Biochemist: What is the target?

Structural biologist: A winged helix-turn-helix transcriptional regulator from Streptomyces, or possibly one domain of it.

Biochemist: The binder is a 66-residue minibinder, and these are the sequences.

Target: MTPPPPRIAGADEAAGPESTPPVGCGPPAHRTPPHQGRRTATPLAARPTPVPLTADADLIAAFEVLGRKWTGIILHALATRPARYGELGTAIERISTKMLADRLRELVEAGPVTHDHPLPPGPATYTLTDDGRALLPALEQIRSWSQHRTTSSR

Starting binder: SEEEKEREFREFAEEFNRLRRENGKPPYNIEKMFKGLSDEEKDLVMKLYLEDFMDEYKELLARRAA

Folding the sequences together gives this model.
């Protein structure tokens, strides 16, 4: 006679490995059967077809210029006056000398900045072109947005 | 050699900073100029600063002559 056959039925209600639920895994509490004052769940399938998403080509082109680190800060600094390379490096303390050189070259090549070499009058400086000055209102709005984010406690 | 070029440039920059101080201007941060740069990058930065130094040197000399 087998010693009490283990009800090996294996702890019997071996319900299979359940995940380790948080303690107290009871049947799901019924979502409260409800007053219809609950927001009735509307099936999502009833929504109209959304408008297609697109990427704006003008914004893509704009951010090819503005999207590099320090670019907007350099343009904004030059709004005060033309400046030599070293003056920009002093004013923008955290930019590396290499990064500043690269950004200035790229801005001259793209058009927002010109580098006037030593011709009368005055020393060689980096200066905003008309194209570069046209960006300043947008930079001001970005600055204002950043300022308001801080004060709006987000 | 690159080391010799950098040494000569640093000596010139230090002399230029003394001239700037005599004229009430803050010195350039020479330590920052070459921090973390390769030899090729140092050449570029030295060229850019040399252009600035030469232009400012002419201005300072013109003021002394007045």
């Amino acid at each position: 006679m087998t010693p009490p056959p283990p009800r090996i039925a294996g702890a019997d209600e071996a319900a299979g490995p359940e995940s380790t639920p948080p303690v107290g895994c009871g049947p799901p509490a019924h979502r409260t059967p409800p007053h219809q004052g609950r927001r009735t769940a509307t099936p999502l399938a009833a929504r109209p077809t959304p408008v297609p998403l697109t990427a704006d080509a003008d914004l893509i082109a704009a951010f090819e210029v503005l999207g590099r680190k320090w670019t907007g800060i350099i343009l904004h600094a030059l709004a005060t006056r033309p400046a030599r390379y070293g003056e920009l490096g002093t004013a923008i303390e955290r930019i590396s000398t290499k990064m500043l050189a690269d950004r200035l070259r790229e801005l001259v090549e793209a058009g927002p900045v010109t580098h006037d070499h030593p011709l009368p009058p005055g020393p060689a400086t980096y200066t905003l072109t008309d194209d570069g000055r046209a960006l300043l209102p947008a930079l001001e709005q970005i600055r204002s947005w950043s300022q308001h984010r801080t004060t709006s406690s987000r | 050699s690159e080391e010799e070029k950098e040494r000569e440039f640093r000596e010139f920059a230090e002399e230029f900073n003394r001239l700037r101080r005599e004229n009430g201007k803050p010195p350039y941060n020479i330590e920052k100029m070459f921090k973390g740069l390769s030899d090729e990058e140092k050449d570029l930065v030295m060229k850019l600063y040399l252009e600035d130094f030469m232009d400012e040197y002419k201005e300072l000399l013109a003021r002394r002559a007045a």

Where is the site?

Structural biologist: It covers helical and loop residues between the target's Arg84 and Ala101, plus loop residues from His117 to Ala124. All the structures and binding effects we discuss are computed, not measured. Each design is compared with its parent, the best so far.

Biochemist: How does L48N, in the binder's third helix, affect the bound state?

Structural biologist: Its predicted stability is about the same. Neither the starting leucine version nor the asparagine version settles convincingly on the target, so there are no reliable contacts to compare. The parent stays.

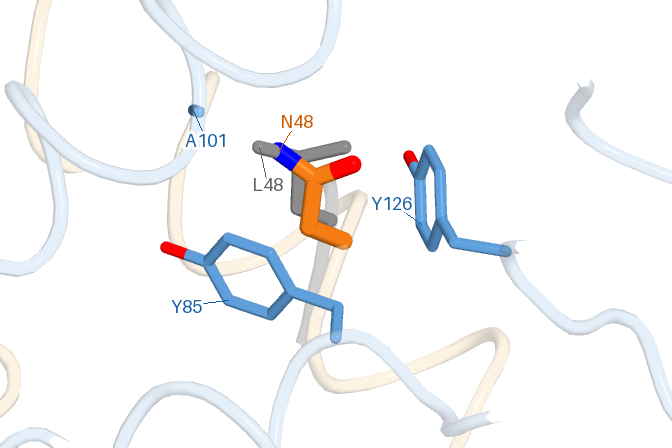
L48N near the target's Tyr85, Ala101 and Tyr126, with the old side chain gray, the new one orange and target residues blue. The close-ups each come from a single predicted structure, whose polar contacts are dashed; some don't hold up in repeat predictions, and the text doesn't count them.

Biochemist: If L48G were built, would it beat the parent?

Structural biologist: Probably not; it is predicted to fall short. Glycine removes the side chain and tends to loosen helices, but with placement still uncertain, that explanation is a guess.

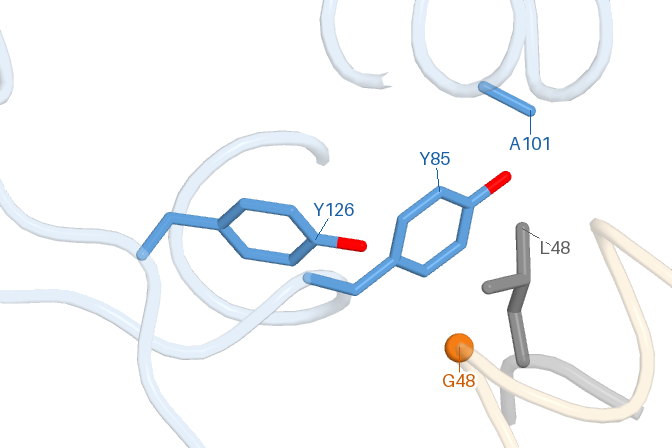
L48G with the target's Tyr85, Ala101 and Tyr126.

Biochemist: Is E41L, in the same helix, a help, a hindrance or neither?

Structural biologist: A predicted hindrance. An acidic side chain becomes hydrophobic, and neither version docks clearly enough to show why that matters.

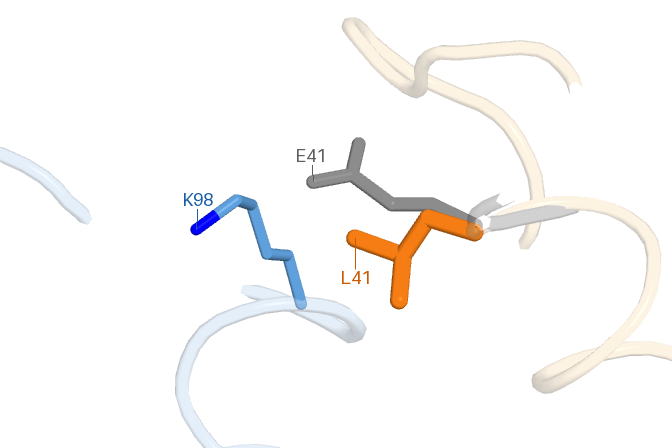
E41L near the target's Lys98, with the old binder laid onto the new pose.

Biochemist: How does D52E, further along that helix, change binding?

Structural biologist: It erodes predicted binding. The charge stays and the side chain lengthens, but the binder still has no dependable position from which to read a cause.

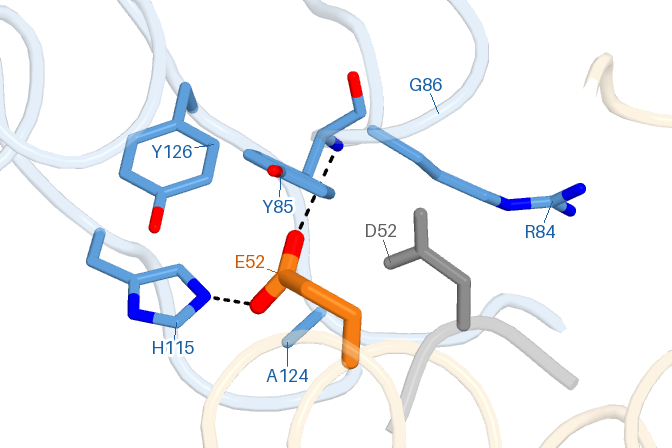
D52E with the target's Arg84, Tyr85 and Gly86.

Biochemist: What does E41D do to the bound state?

Structural biologist: It stabilises it in the model. The binder now takes up a well-defined position, with Asp41 resting against the target's Lys98 and forming a salt bridge with it. Glutamate has the same charge, so aspartate's shorter reach may suit the spacing. This becomes the parent.

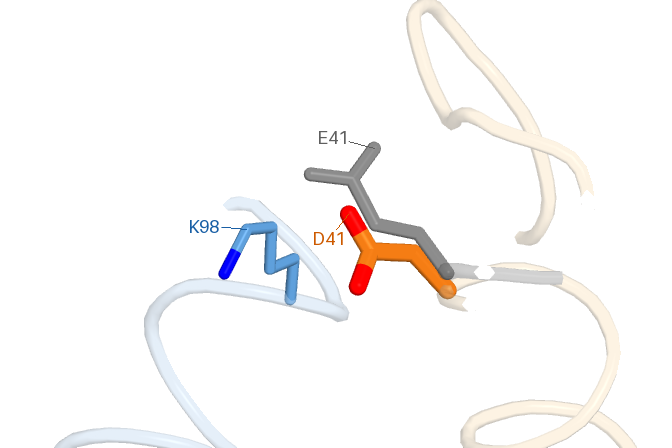
E41D with the target's Lys98.

Biochemist: Would F53M, also in the third helix, outdo this parent?

Structural biologist: Probably not; the prediction is weaker. Neither side chain consistently touches the target. The binder's Asp52 gains packing on Tyr85 and its Glu56 pairs with Arg84, but its Asp55 loses a hydrogen bond to the target's Ala124 backbone. That loss may outweigh the gains.

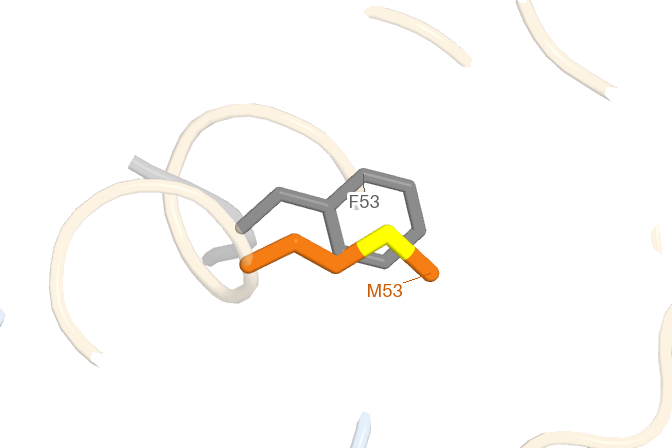
Close-up of F53M, with no target residue near enough to draw.

Biochemist: What is your verdict on L48I?

Structural biologist: A large hindrance, as computed. In this parent, Leu48 lies against the target's Tyr85 and Ala101; with isoleucine, the docking becomes uncertain. Both are hydrophobic, but isoleucine branches next to the backbone, so shape probably matters.

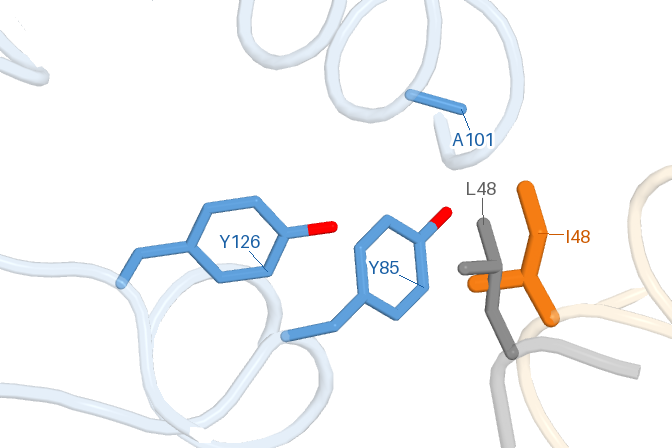
L48I with the target's Tyr85, Ala101 and Tyr126.

Biochemist: How does D55M, later in the third helix, alter binding?

Structural biologist: It weakens modelled binding. Asp55 sits against the target's Pro123 and hydrogen-bonds to the Ala124 backbone. Methionine touches Gly122 and Pro123 but drops that bond, and the extra packing seems poor compensation. The target's Arg84 also switches salt-bridge partner, from the binder's Glu59 to Asp52.

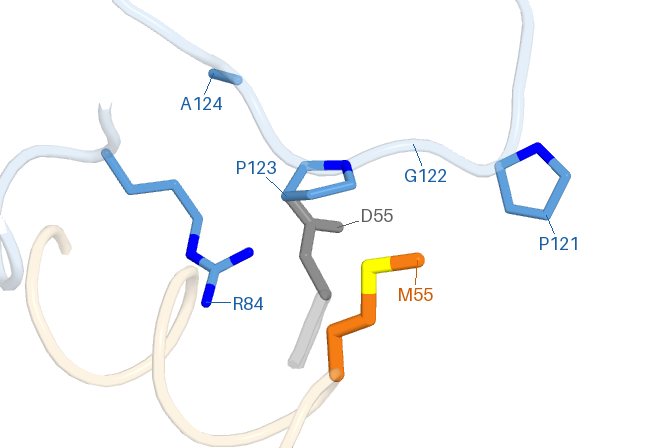
D55M with the target's Gly122, Pro123 and Ala124.

Biochemist: And the bound state with Y49F, in the middle of that helix?

Structural biologist: Strongly destabilised, by prediction. Tyr49 nestles against the target's Tyr85 and Gly86, whereas phenylalanine leaves the binder without a clear placement. Only the hydroxyl is removed, so it seems important, although the contacts don't reveal why.

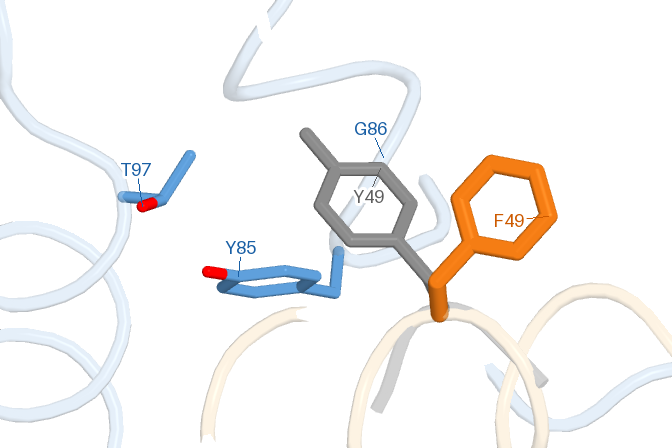
Y49F with the target's Tyr85, Gly86 and Thr97.

Biochemist: Would D55G bind better than the parent?

Structural biologist: Probably not; it is expected to do worse. Glycine gives up both the Pro123 packing and the Ala124 hydrogen bond. The target's Arg84 pairs with the binder's Asp52 and Glu56 instead of Glu59, which apparently cannot replace the hold on that loop.

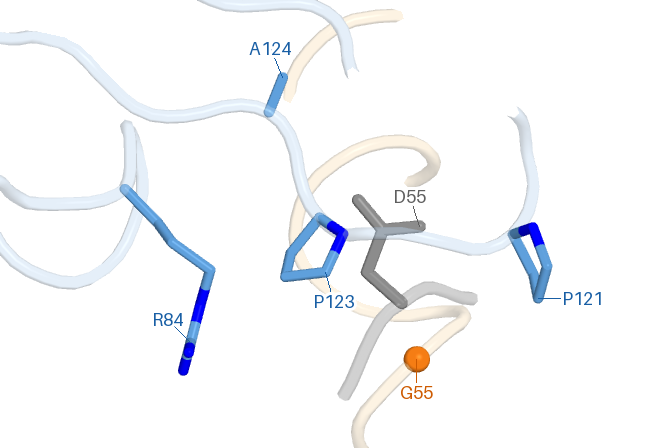
D55G with the target's Arg84, Pro123 and Ala124.

Biochemist: Does Y49I help or hinder?

Structural biologist: It hinders greatly in the prediction. The ring that lay against the target's Tyr85 and Gly86 is gone, and so is the defined docking. Since phenylalanine also falls short, hydrophobicity alone seems insufficient here.

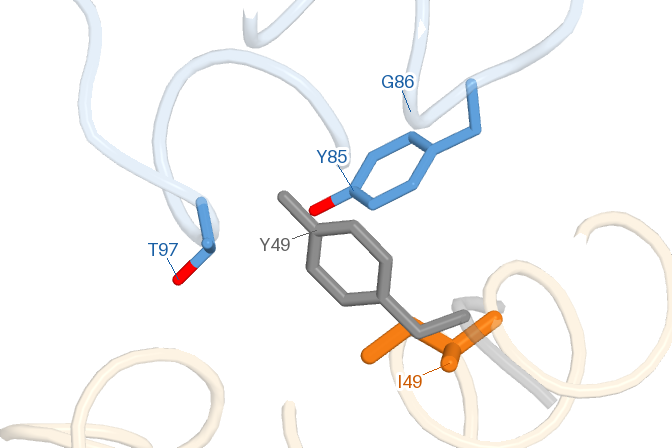
Y49I with the target's Tyr85, Gly86 and Thr97.

Biochemist: Briefly, what does D55N do to binding?

Structural biologist: It lowers predicted binding. Asparagine keeps the packing on the target's Pro123 but loses the Ala124 hydrogen bond, while the binder's Glu51 gains one to His117. Every replacement at position 55 loses that backbone bond, suggesting that the carboxylate, a strong acceptor, is what suits this loop.

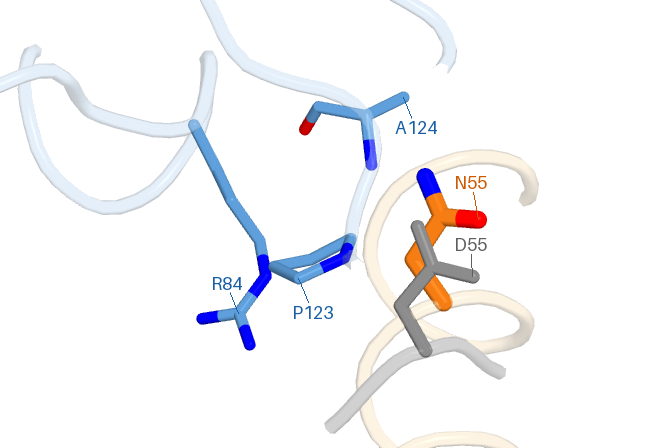
D55N with the target's Arg84, Pro123 and Ala124.

Biochemist: How does the bound state respond to L48R?

Structural biologist: It is destabilised in the model. A long, charged side chain replaces the leucine lying on the target's Tyr85 and Ala101, and the placement becomes unreliable. That largely nonpolar patch plausibly prefers leucine's shape and chemistry.

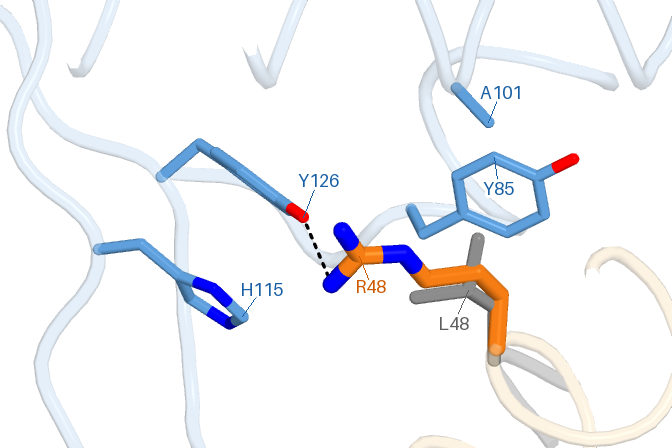
L48R with the target's Tyr85, Ala101 and Tyr126.

Biochemist: Would K32W, in the second helix, beat the parent?

Structural biologist: Probably not; it is predicted to fall far short. Lys32 hydrogen-bonds to the target's backbone at Gly89, Ile92, Glu93 and Ile95, and with tryptophan no convincing arrangement remains. Lysine's charged amine suits a cluster of carbonyl oxygens, which a bulky indole is unlikely to satisfy.

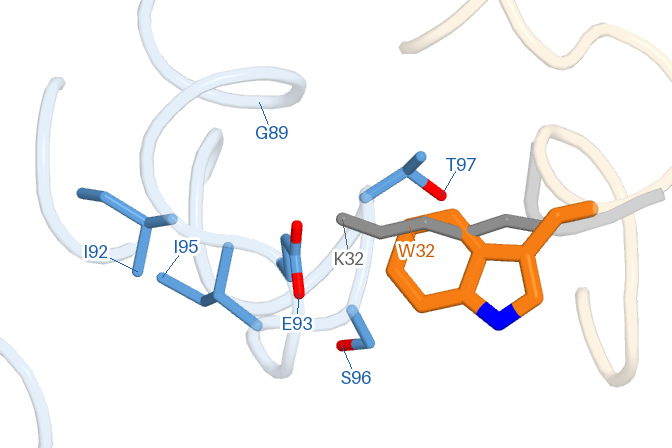
K32W with the target's Gly89, Ile92, Glu93 and Ile95.

Biochemist: Your verdict on F9L, in the first helix?

Structural biologist: A large predicted help. Neither residue keeps contact with the target, but the binder's Arg20 gains a salt bridge to Glu87, despite also nearing the like-charged Arg84, and the binder's Pro27 backbone hydrogen-bonds to Thr90. The smaller side chain may let the binder's helices settle differently. This is the new parent.

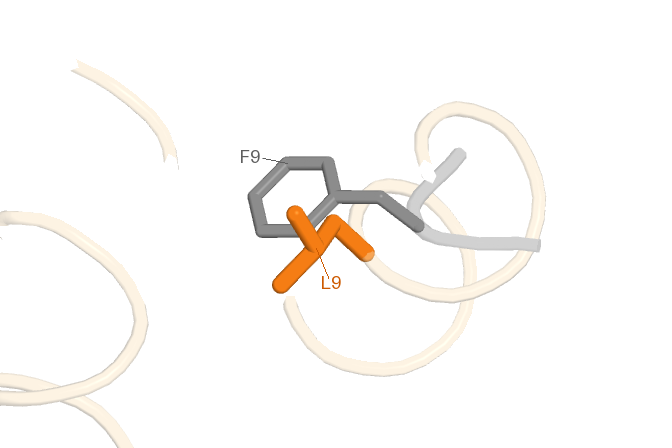
Close-up of F9L, with no target residue near enough to draw.

Biochemist: How does F53M change binding on this parent?

Structural biologist: It boosts predicted binding. Met53 only grazes the target's Arg84. Elsewhere, the binder's loop residue Tyr28 gains a hydrogen bond to Arg84 and packing on Glu87, and its Asn29 settles against Thr90. Lost are the Pro27 bond, the binder's Leu44 packing on Ala101, and Glu59's salt bridge to Arg84.

The same substitution hurt before F9L, so its effect appears indirect and dependent on the surrounding binder. It joins E41D and F9L in the parent.

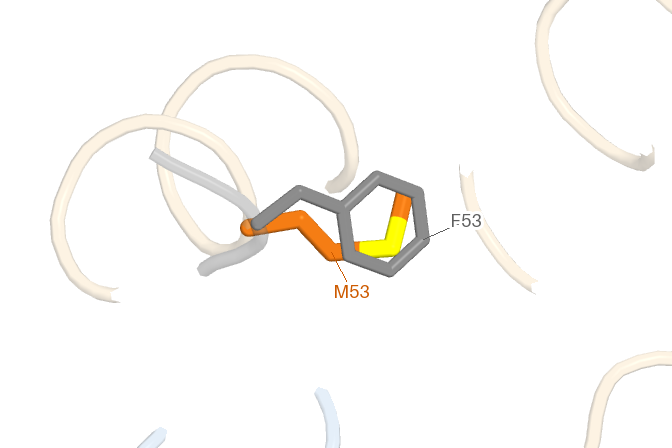
F53M in the Leu9 parent, with no target residue near enough to draw.

Biochemist: What is the impact of L44K, in the third helix, on the bound state?

Structural biologist: A large computed destabilisation. Leu44 leans on the target's Lys98, whereas lysine forms a salt bridge with Asp102 instead. The binder's Glu59 regains Arg84, but its Arg20 loses Glu87 and its Tyr28 loses the Arg84 hydrogen bond. The new charge pairs seem not to repay the lost packing and those distant contacts.

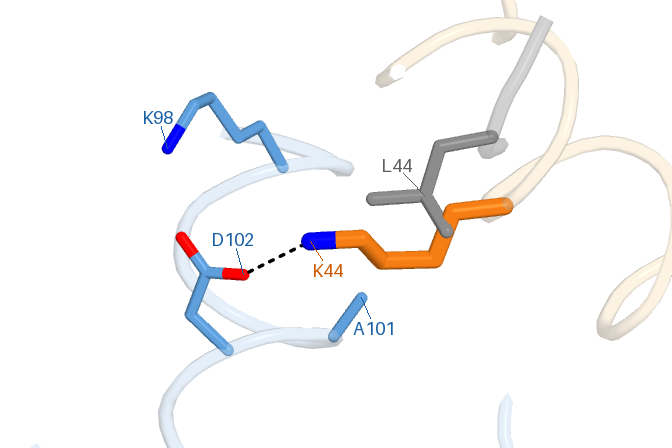
L44K with the target's Lys98, Ala101 and Asp102.

Biochemist: If E8I, in the first helix, were built, would it outperform the parent?

Structural biologist: Probably not; the prediction is far worse. Neither side chain holds on to the target. Again the binder's Glu59 pairs with Arg84, while Arg20 lets go of Glu87 and Tyr28 loses its bond to Arg84. The effect looks indirect, and the contacts don't show how it spreads.

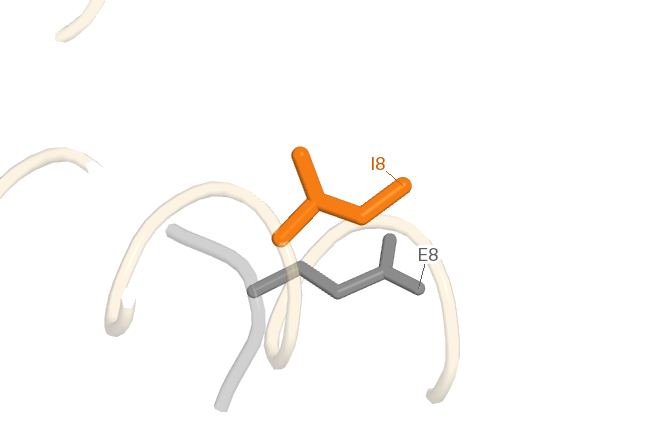
Close-up of E8I, with no target residue near enough to draw.

Biochemist: Is V45T, in the third helix, a help, a hindrance or neither?

Structural biologist: A large hindrance in the model. Threonine sits against the target's Thr97 and Lys98 just as valine does. However, the binder's Met33 backbone loses its hydrogen bond to Thr97, Asp41 its salt bridge to Lys98, and Leu44 its packing there. Swapping a methyl for a hydroxyl may unsettle this closely packed patch.

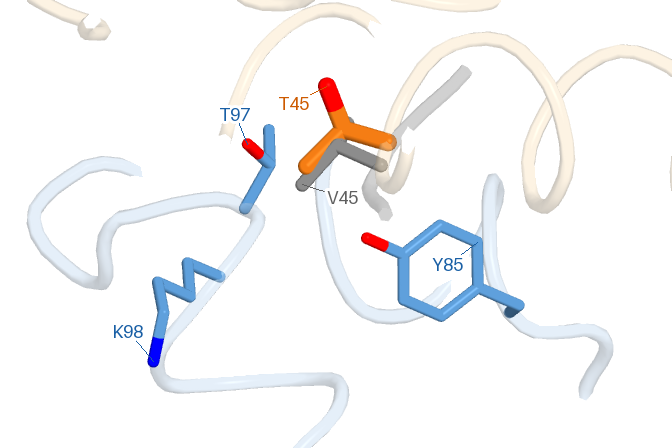
V45T with the target's Tyr85, Thr97 and Lys98.

Biochemist: Which design comes out best overall?

Structural biologist: The one carrying F9L, E41D and F53M. It is predicted to bind far better than the start, with a well-defined interface.

Its sequence is: SEEEKERELREFAEEFNRLRRENGKPPYNIEKMFKGLSDEDKDLVMKLYLEDMMDEYKELLARRAA

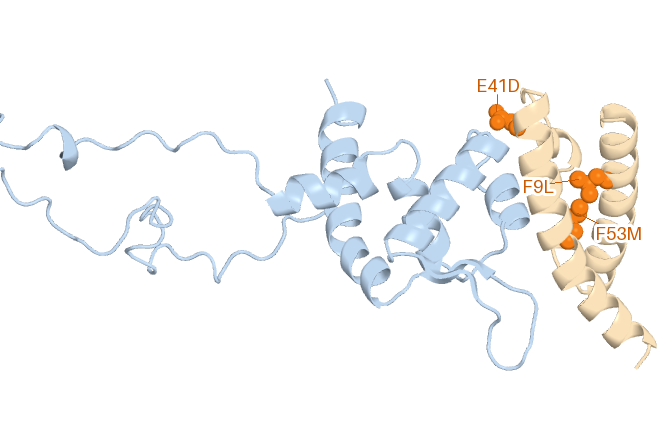
The final complex, with the target pale blue, the binder pale orange and the side chains that differ from the start as orange spheres.

Biochemist: So what does this target want from a binder?

Structural biologist: The predictions favor a short acid at binder position 41 for the target's Lys98, with nonpolar Leu44 and Val45 packed alongside. They favor leucine at 48 against Tyr85 and Ala101, and tyrosine at 49 against Tyr85 and Thr97. Lysine at 32 serves the target's backbone from Gly89 to Ile95, and aspartate at 55 serves the Ala124 backbone.

In the final model, the binder's acidic Asp52 and Glu56 and its Tyr28 engage Arg84, while its Arg20 pairs with Glu87, though these roles are less directly tested. Away from the main contacts, the predictions favor keeping Glu8 and using Leu9, with Met53 only once Leu9 is present.

They argue against polar replacements at 44 and 45, a bulky aromatic at 32, and removing the carboxylate at 55. Even conservative substitutions at 48 and 49 are best avoided, since this target appears to need a precise fit there.